Interviewer: The target is a DUF3052 domain-containing protein from Actinomycetota, with this sequence: MSVISKLQIKPGQSVVVLGKPDDVQLEIEAAGDAAAADAVLAFVTTSGDLLGTDAQAALAAARRDALAWVAYPKGGKLGTDLNRDTLAAALSERGVRPVRQVAIDDTWSALRFRPGD

The starting antibody Fv is: VH: EVQLVQSGAEVKKPGASVKVSCKASGYTFTSYSVHWVRQAPGQGLEWIGGISTYNGEAKYRQKFQGRVTMTADTSTSTVYMELSSLRSEDTAVYYCARRDYIKFGNNFVQILGVWGQGTLVTVSS VL: DVQVTQSPSSLSASVGDRVTITCRSSQSVPVSDGDNDLSWYLHKPGKAPQLLIYEISNRLSGVPDRFSGSGSGTDFTLTISSLQPEDFATYYCMQRHGKLYTFGQGTKVEIK

In silico complex, binder last:
């Protein structure tokens, strides 16, 4: 299953990718305004990055119930202090809820968020 | 320890209102919605509605629409359910329950995992 | 709204019996879509309901392996392979669709 399919992105949907490392390969043409995009995928490495504009754009997308994904390094890679549970907990305090996890590659996983209850 | 503690039993006359409280402790209150479920004598469980503790938005079963109001007070970590125009058939034990997340494979599923002890509301003349 | 119907409404059984309870939903339960879940609860008088099975077939930690769930689409089953004295209770399936939660009417399992 392709990464696009795992991310639930359908043909014709606009996608904005934020903070993606150069060595991550995606079959996604990232373009446009995150506030209007059908899907937002934000890469964060540490809990400090959750205060940045890329993470805030993904949270805004989640609150409007767009396809909102936050990618984080697996298994402590890249010196991350994040994992699935700590990322889910941190963002759940900001009006969103976790709904799905997928692997992007050997280094990165992503959590999908929707509006909080 | 995660807990939901409800207010005590109530006796009401038909036509009155009742407001039941549900105080949460041991977790981040605004991260989990709270739902109300009742059981009338001889009847099954009946979902009444639920409220987001983040933004106060509530959803109710159609049967209760117009008679039920749910509110959340983040300063006291307390949810309230108010049911108006009470009738004898509203006699029931009322439960609050927290919606929990369980990871399952690549997904998070939602269940009612933490329950209050129940509040008996009796409606009689 | 989703309608959820259980069968039977009640049954009488002896300790050691195999018990099967069915649940039918008016709306298909897609697996792993984030908007739908199907679960089973146990309820005894004077106690709060408690979760047994989540997402059709998965036992909550601490639930004995004599409880099993199965099904797909609109039809689901809870099975108790060898009924124990503590299993006499009322059982409910519950379907969540988005923010809406719908319990079946319940199946009361009584001592024969």
């Amino acid at each position: 299953m392709s990464v696009i399919s795992k991310l639930q992105i359908k043909p014709g949907q606009s996608v904005v990718v934020l903070g993606k490392p150069d060595d991550v390969q995606l079959e996604i043409e990232a373009a446009g305004d995150a506030a209007a995009a059908d899907a937002v995928l934000a890469f964060v490495t540490t809990s400090g990055d959750l205060l940045g504009t890329d993470a805030q754009a993904a949270l805004a997308a989640a609150r409007r119930d767009a396809l909102a994904w936050v990618a984080y390094p697996k298994g402590g890679k890249l010196g991350t202090d994040l994992n699935r549970d700590t990322l889910a907990a941190a963002l759940s305090e900001r009006g969103v809820r976790p709904v799905r996890q997928v692997a992007i590659d050997d280094t990165w996983s992503a959590l999908r968020f929707r509006p909080g209850d | 320890e995660v807990q939901l503690v409800q207010s005590g039993a109530e006796v009401k006359k038909p036509g009155a209102s009742v407001k039941v409280s549900c105080k949460a402790s041991g977790y981040t209150f605004t991260s989990y919605s709270v739902h109300w479920v009742r059981q009338a004598p001889g009847q099954g469980l009946e979902w009444i509605g639920g409220i987001s503790t983040y933004n106060g938005e509530a959803k109710y079963r159609q049967k209760f629409q117009g008679r039920v109001t749910m509110t959340a007070d983040t300063s006291t970590s307390t949810v309230y359910m108010e049911l108006s125009s009470l009738r004898s058939e509203d006699t029931a034990v009322y439960y609050c329950a927290r919606r929990d997340y369980i990871k399952f494979g690549n997904n998070f599923v939602q269940i009612l995992g933490v329950w209050g002890q129940g509040t008996l509301v009796t409606v009689s003349s | 709204d989703v309608q959820v119907t259980q069968s039977p409404s009640s049954l009488s059984a002896s300790v050691g019996d195999r018990v099967t309870i069915t649940c039918r939903s008016s709306q298909s339960v897609p697996v792993s879509d984030g908007d739908n879940d199907l679960s089973w609860y146990l309820h005894k008088p004077g106690k709060a309901p408690q979760l047994l099975i989540y997402e059709i077939s998965n036992r909550l930690s601490g639930v004995p392996d004599r409880f099993s769930g199965s099904g797909s689409g609109t039809d689901f089953t809870l099975t108790i392979s060898s009924l124990q004295p503590e299993d006499f209770a009322t059982y409910y399936c519950m379907q969540r669709h988005g923010k809406l939660y719908t319990f079946g009417q319940g199946t009361k399992v009584e001592i024969k």

Designer: Every structure and every change in binding we discuss is a prediction, not a measurement.

Interviewer: With residues numbered sequentially along each chain, what does heavy R99V do?

Designer: It underperforms the start in silico. The substitution trades a long, positive side chain in CDR-H3 for a short hydrophobic one. Neither antibody is placed reliably on the target, so contacts cannot explain the difference. The start remains the working design.

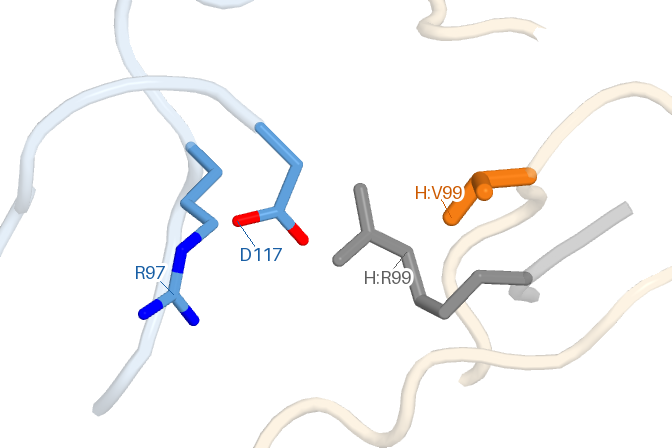
Heavy R99V with target Arg97 and Asp117; close-ups show the old side chain in gray, the new one in orange and target residues in blue. Dashes in these pictures mark polar contacts in a single prediction; the text counts only contacts that most of the models share.

Interviewer: What about heavy Q110Y, in the same loop?

Designer: That variant comes out ahead in the prediction and becomes the working design. With glutamine there is no dependable pose, whereas heavy Tyr110 lies against target Arg97 and hydrogen-bonds to the backbone of target Pro98. A ring with a polar group plausibly suits this spot, offering both a flat face for arginine and a hydrogen-bond partner.

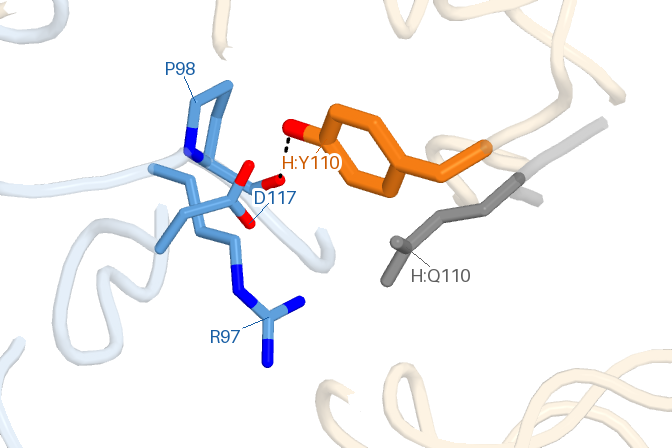
Heavy Q110Y with target Arg97, Pro98 and Asp117.

Interviewer: How does heavy S31Y fare, in CDR-H1?

Designer: By the model, it is far less likely to bind, so serine stays. Heavy Ser31 only grazes target Ala89, Ser92 and Glu93, and with tyrosine the antibody has no convincing placement. Those target residues lie on a helix, which may leave too little room for a large ring.

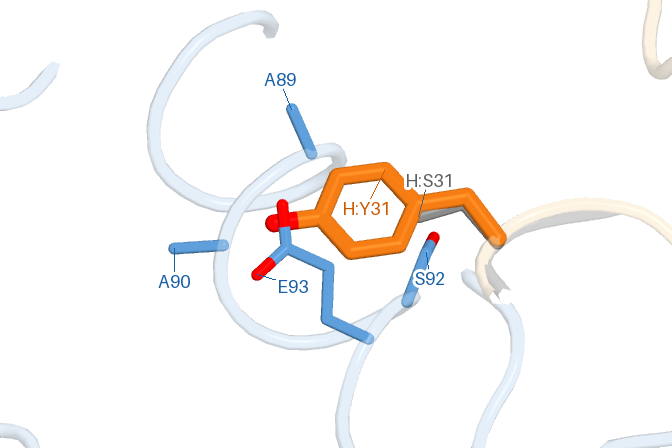
Heavy S31Y laid onto the earlier design's pose, with target Ala89, Ala90, Ser92 and Glu93.

Interviewer: And heavy K103F together with heavy G113D, both in CDR-H3?

Designer: The pair outperforms the working design by a wide margin in silico, and both are kept. Heavy Lys103 contacts target Arg84 and forms a salt bridge with target Asp85. Phenylalanine gives up that bridge and rests against target Arg84 and Gln101, whose flat end groups can suit an aromatic ring. Meanwhile, heavy Asn106 loses its packing against that glutamine. Heavy position 113 makes no lasting target contact before or after, but it could affect the loop's shape, so the credit cannot be divided.

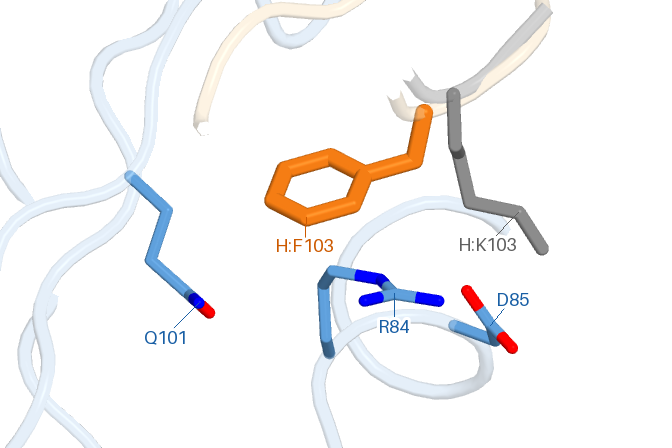
Heavy K103F with target Arg84, Asp85 and Gln101.

Interviewer: What happens with heavy Y101L, also in CDR-H3?

Designer: It comes out far behind in the prediction and is dropped. Heavy Tyr101 only brushes target Asp85, Ala88 and Ala89, yet leucine leaves the pose uncertain. Such light contacts do not explain so large a loss.

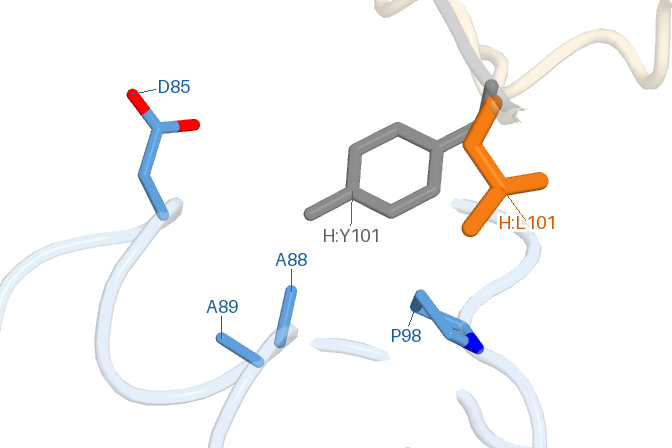
Heavy Y101L laid onto the earlier design's pose, with target Asp85, Ala88, Ala89 and Pro98.

Interviewer: How about heavy S31A with light D33Y?

Designer: This variant is more likely to bind, by the model, and becomes the working design. Heavy Ser31 now sits against target Ser92, and alanine adds contact with target Glu93. In CDR-L1, light Asp33 hardly reaches target Arg114, while tyrosine settles against target Arg100. Elsewhere, light Arg96 gains a salt bridge to target Asp117, and heavy Ser52 loses contact with that aspartate. Another ring beside an arginine may help, though neither substitution appears alone.

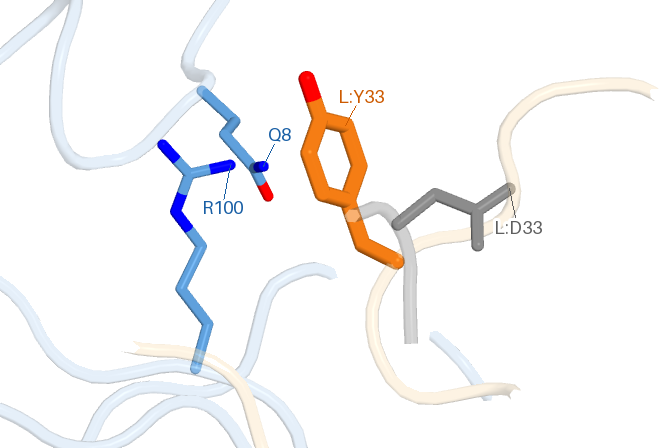
Light D33Y with target Gln8 and Arg100.

Interviewer: What comes of heavy Y54K with heavy F103S?

Designer: In silico it underperforms badly, and neither is kept. Heavy Tyr54, in CDR-H2, covers target Glu93, Arg94 and Gly95; lysine touches only the glutamate, hydrogen-bonding to its backbone. Heavy Ser103 merely skims target Arg84 and Asp85, where phenylalanine spans target Arg84 and Gln101. Heavy Asn106 regains packing against that glutamine, but heavy Thr28 and Ala31 lose target Glu93 and Ser92, respectively. Removing two broad rings probably costs more than the new contacts return.

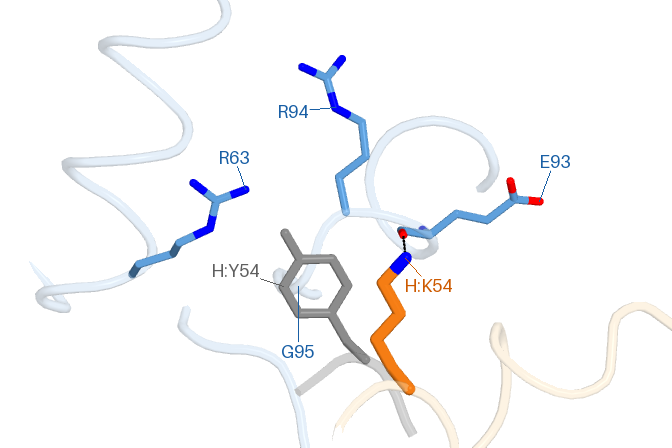
Heavy Y54K with target Arg63, Glu93, Arg94 and Gly95.

Interviewer: And heavy R99K with heavy N106G?

Designer: They come out behind in the prediction, so the working design stands. Lysine retains the salt bridge that heavy Arg99 makes with target Asp117 and avoids its close approach to the like-charged target Arg97. Glycine retains the backbone hydrogen bond from heavy Asn106 to target Gln101. However, light Lys99 loses contact with target Asp117. That loss, or a floppier loop with glycine, might be responsible, but the contacts do not settle it.

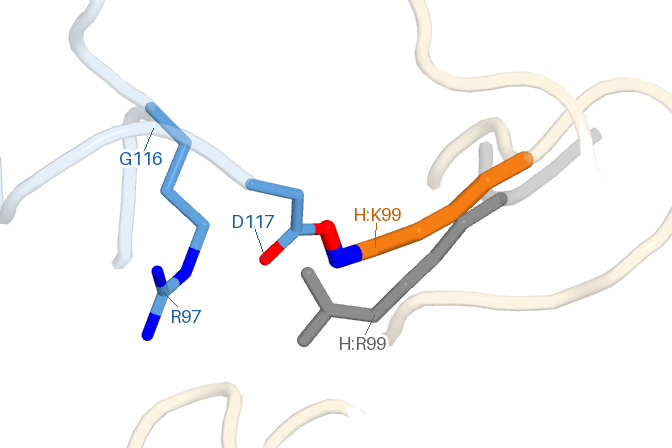
Heavy R99K with target Arg97, Gly116 and Asp117.

Interviewer: What does light K99N do, in CDR-L3?

Designer: The model makes it less likely to bind, and lysine stays. Both side chains touch target Asp117, but asparagine removes a positive charge beside it. Light Arg96 also loses its salt bridge to that aspartate, although heavy Ser52 gains contact there, and heavy Ala31 parts from target Ser92. I infer that positive charge is useful around this acidic residue.

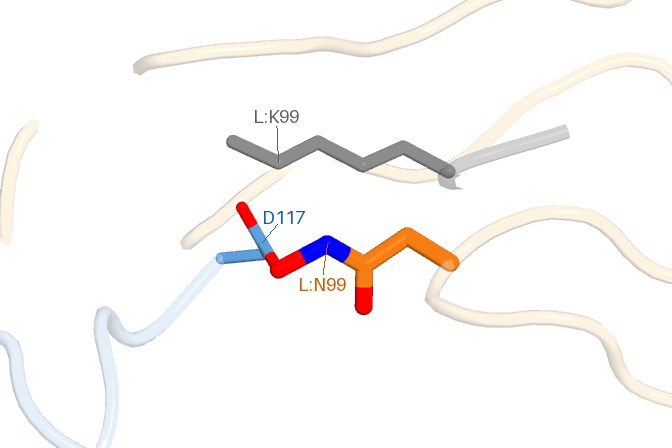
Light K99N with target Asp117.

Interviewer: How do heavy Y54D and heavy F103E fare together?

Designer: They come out far behind in the prediction and are discarded. Heavy Tyr54 lies over target Glu93 through Gly95, and heavy Phe103 against target Arg84 and Gln101; with the acids, no trustworthy pose emerges. Lost ring surface could contribute, as could repulsion from target Glu93 and Asp85.

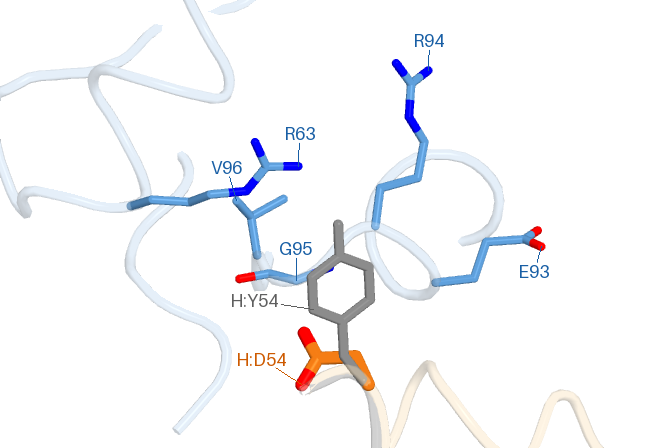
Heavy Y54D laid onto the earlier design's pose, with target Arg63, Glu93, Arg94, Gly95 and Val96.

Interviewer: What about heavy F103V with heavy Y110K?

Designer: Binding is much less likely, by the model, so neither carries forward. The rings that meet target Arg84, Gln101, Arg97 and Pro98 are gone, and the antibody cannot be placed with confidence. Valine may be too short, and lysine may repel target Arg97, but their effects cannot be separated.

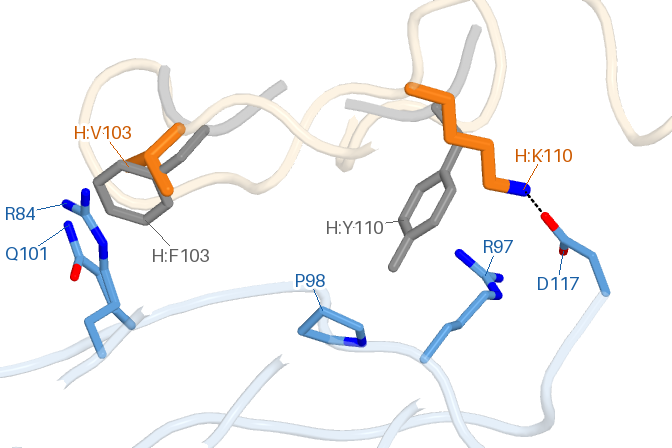
Heavy Y110K and F103V with target Arg84, Arg97, Pro98, Gln101 and Asp117.

Interviewer: And heavy F103L alone?

Designer: It underperforms in silico, leaving phenylalanine in place. Leucine holds on to target Arg84 but loses target Gln101, which heavy Asn106 leans against instead. Because this variant isolates the position, it suggests that hydrophobicity alone does not match the ring's reach and flat shape.

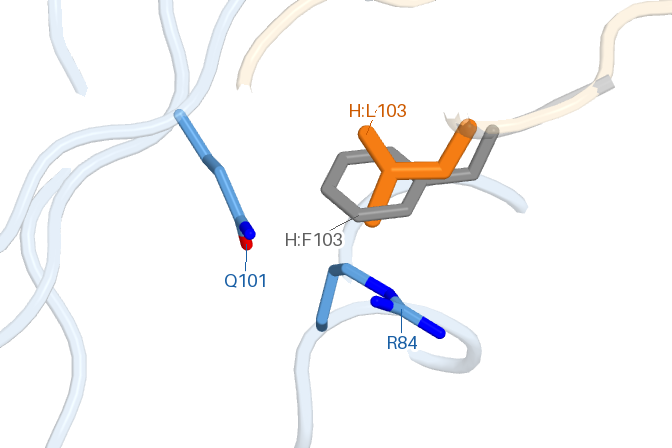
Heavy F103L with target Arg84 and Gln101.

Interviewer: What happens with heavy Y110H?

Designer: Histidine outperforms tyrosine in silico and joins the working design. It keeps both the contact with target Arg97 and the hydrogen bond to the backbone of target Pro98, while heavy Ser33 gains contact with target Asp117. Perhaps the smaller ring does the same job and lets its neighbours fit more closely.

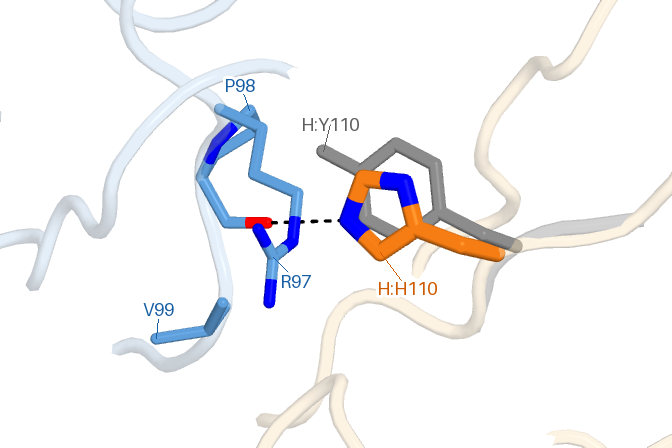
Heavy Y110H with target Arg97, Pro98 and Val99.

Interviewer: And heavy H110D, at that same position?

Designer: Aspartate comes out behind in the prediction, so histidine stays. It forms a salt bridge with target Arg97, and heavy Tyr101 gains a hydrogen bond to target Ser92. But the ring contact and the bond to target Pro98 disappear, and the new negative charge sits near target Asp117. Those costs seem to outweigh the gains.

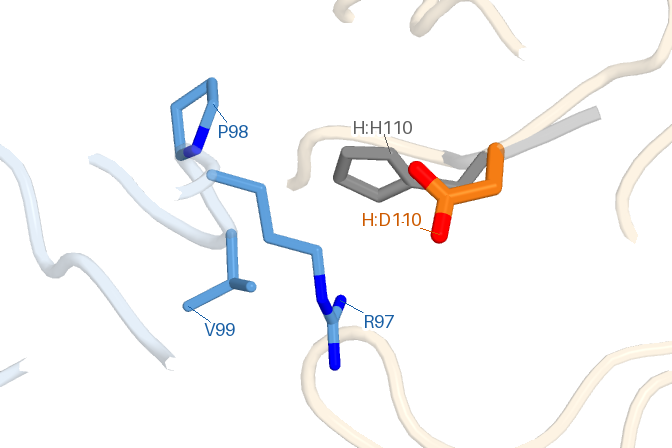
Heavy H110D with target Arg97, Pro98 and Val99.

Interviewer: How about heavy Y101W with light D35R?

Designer: That pair underperforms heavily in silico and is not kept. Tryptophan touches target Ala88 and Pro98, just as tyrosine now does. Light Asp35, in CDR-L1, forms salt bridges with target Arg97 and Arg114, whereas arginine makes only glancing contact with the latter. The charge reversal is the likelier cause, though tryptophan could contribute.

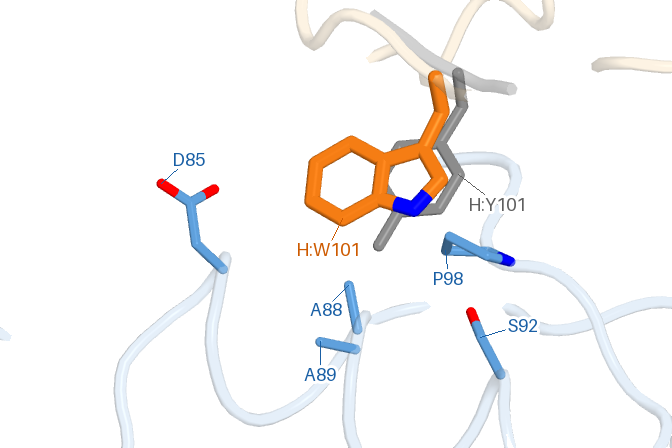
Heavy Y101W with target Asp85, Ala88, Ala89, Ser92 and Pro98.

Interviewer: Which design is best overall?

Designer: The one carrying heavy S31A, K103F, Q110H and G113D, plus light D33Y. It comes out far ahead of the start in the prediction, with a confidently modelled interface. Its sequence is: VH: EVQLVQSGAEVKKPGASVKVSCKASGYTFTAYSVHWVRQAPGQGLEWIGGISTYNGEAKYRQKFQGRVTMTADTSTSTVYMELSSLRSEDTAVYYCARRDYIFFGNNFVHILDVWGQGTLVTVSS VL: DVQVTQSPSSLSASVGDRVTITCRSSQSVPVSYGDNDLSWYLHKPGKAPQLLIYEISNRLSGVPDRFSGSGSGTDFTLTISSLQPEDFATYYCMQRHGKLYTFGQGTKVEIK

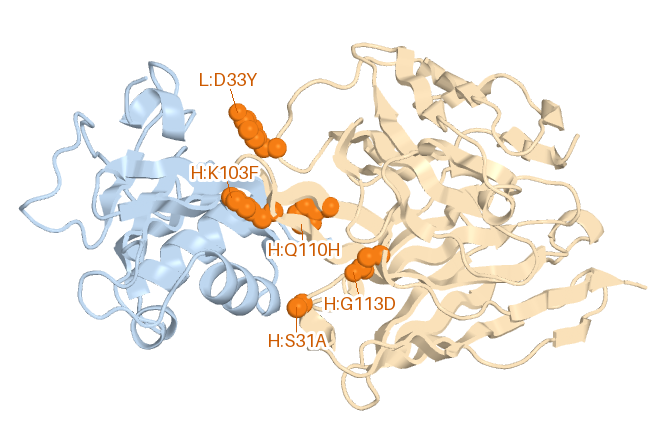
The whole final complex, with the target pale blue, the binder pale orange and side chains that differ from the start as orange spheres.

Interviewer: So what does this target want from a binder?

Designer: The predictions favor rings against its arginines: phenylalanine at heavy 103 for target Arg84, a hydrogen-bonding histidine at heavy 110 for target Arg97 and, less certainly, tyrosine at light 33 for target Arg100. Heavy Phe108, never varied, lies across the target's helix and strands, and it and heavy Asn106 make backbone hydrogen bonds with target Val99 and Gln101, respectively. Around the helix, the predictions favor tyrosines at heavy 54 and 101 and a small residue at heavy 31.

They also favor matched charges, with light Asp35 facing target Arg97 and Arg114, and heavy Arg99, light Arg96 and light Lys99 kept positive for target Asp117. They argue against bulk at heavy 31, non-aromatic residues at heavy 101, 103 or 110 and, from paired substitutions only, a charge at heavy 54 or a reversed charge at light 35.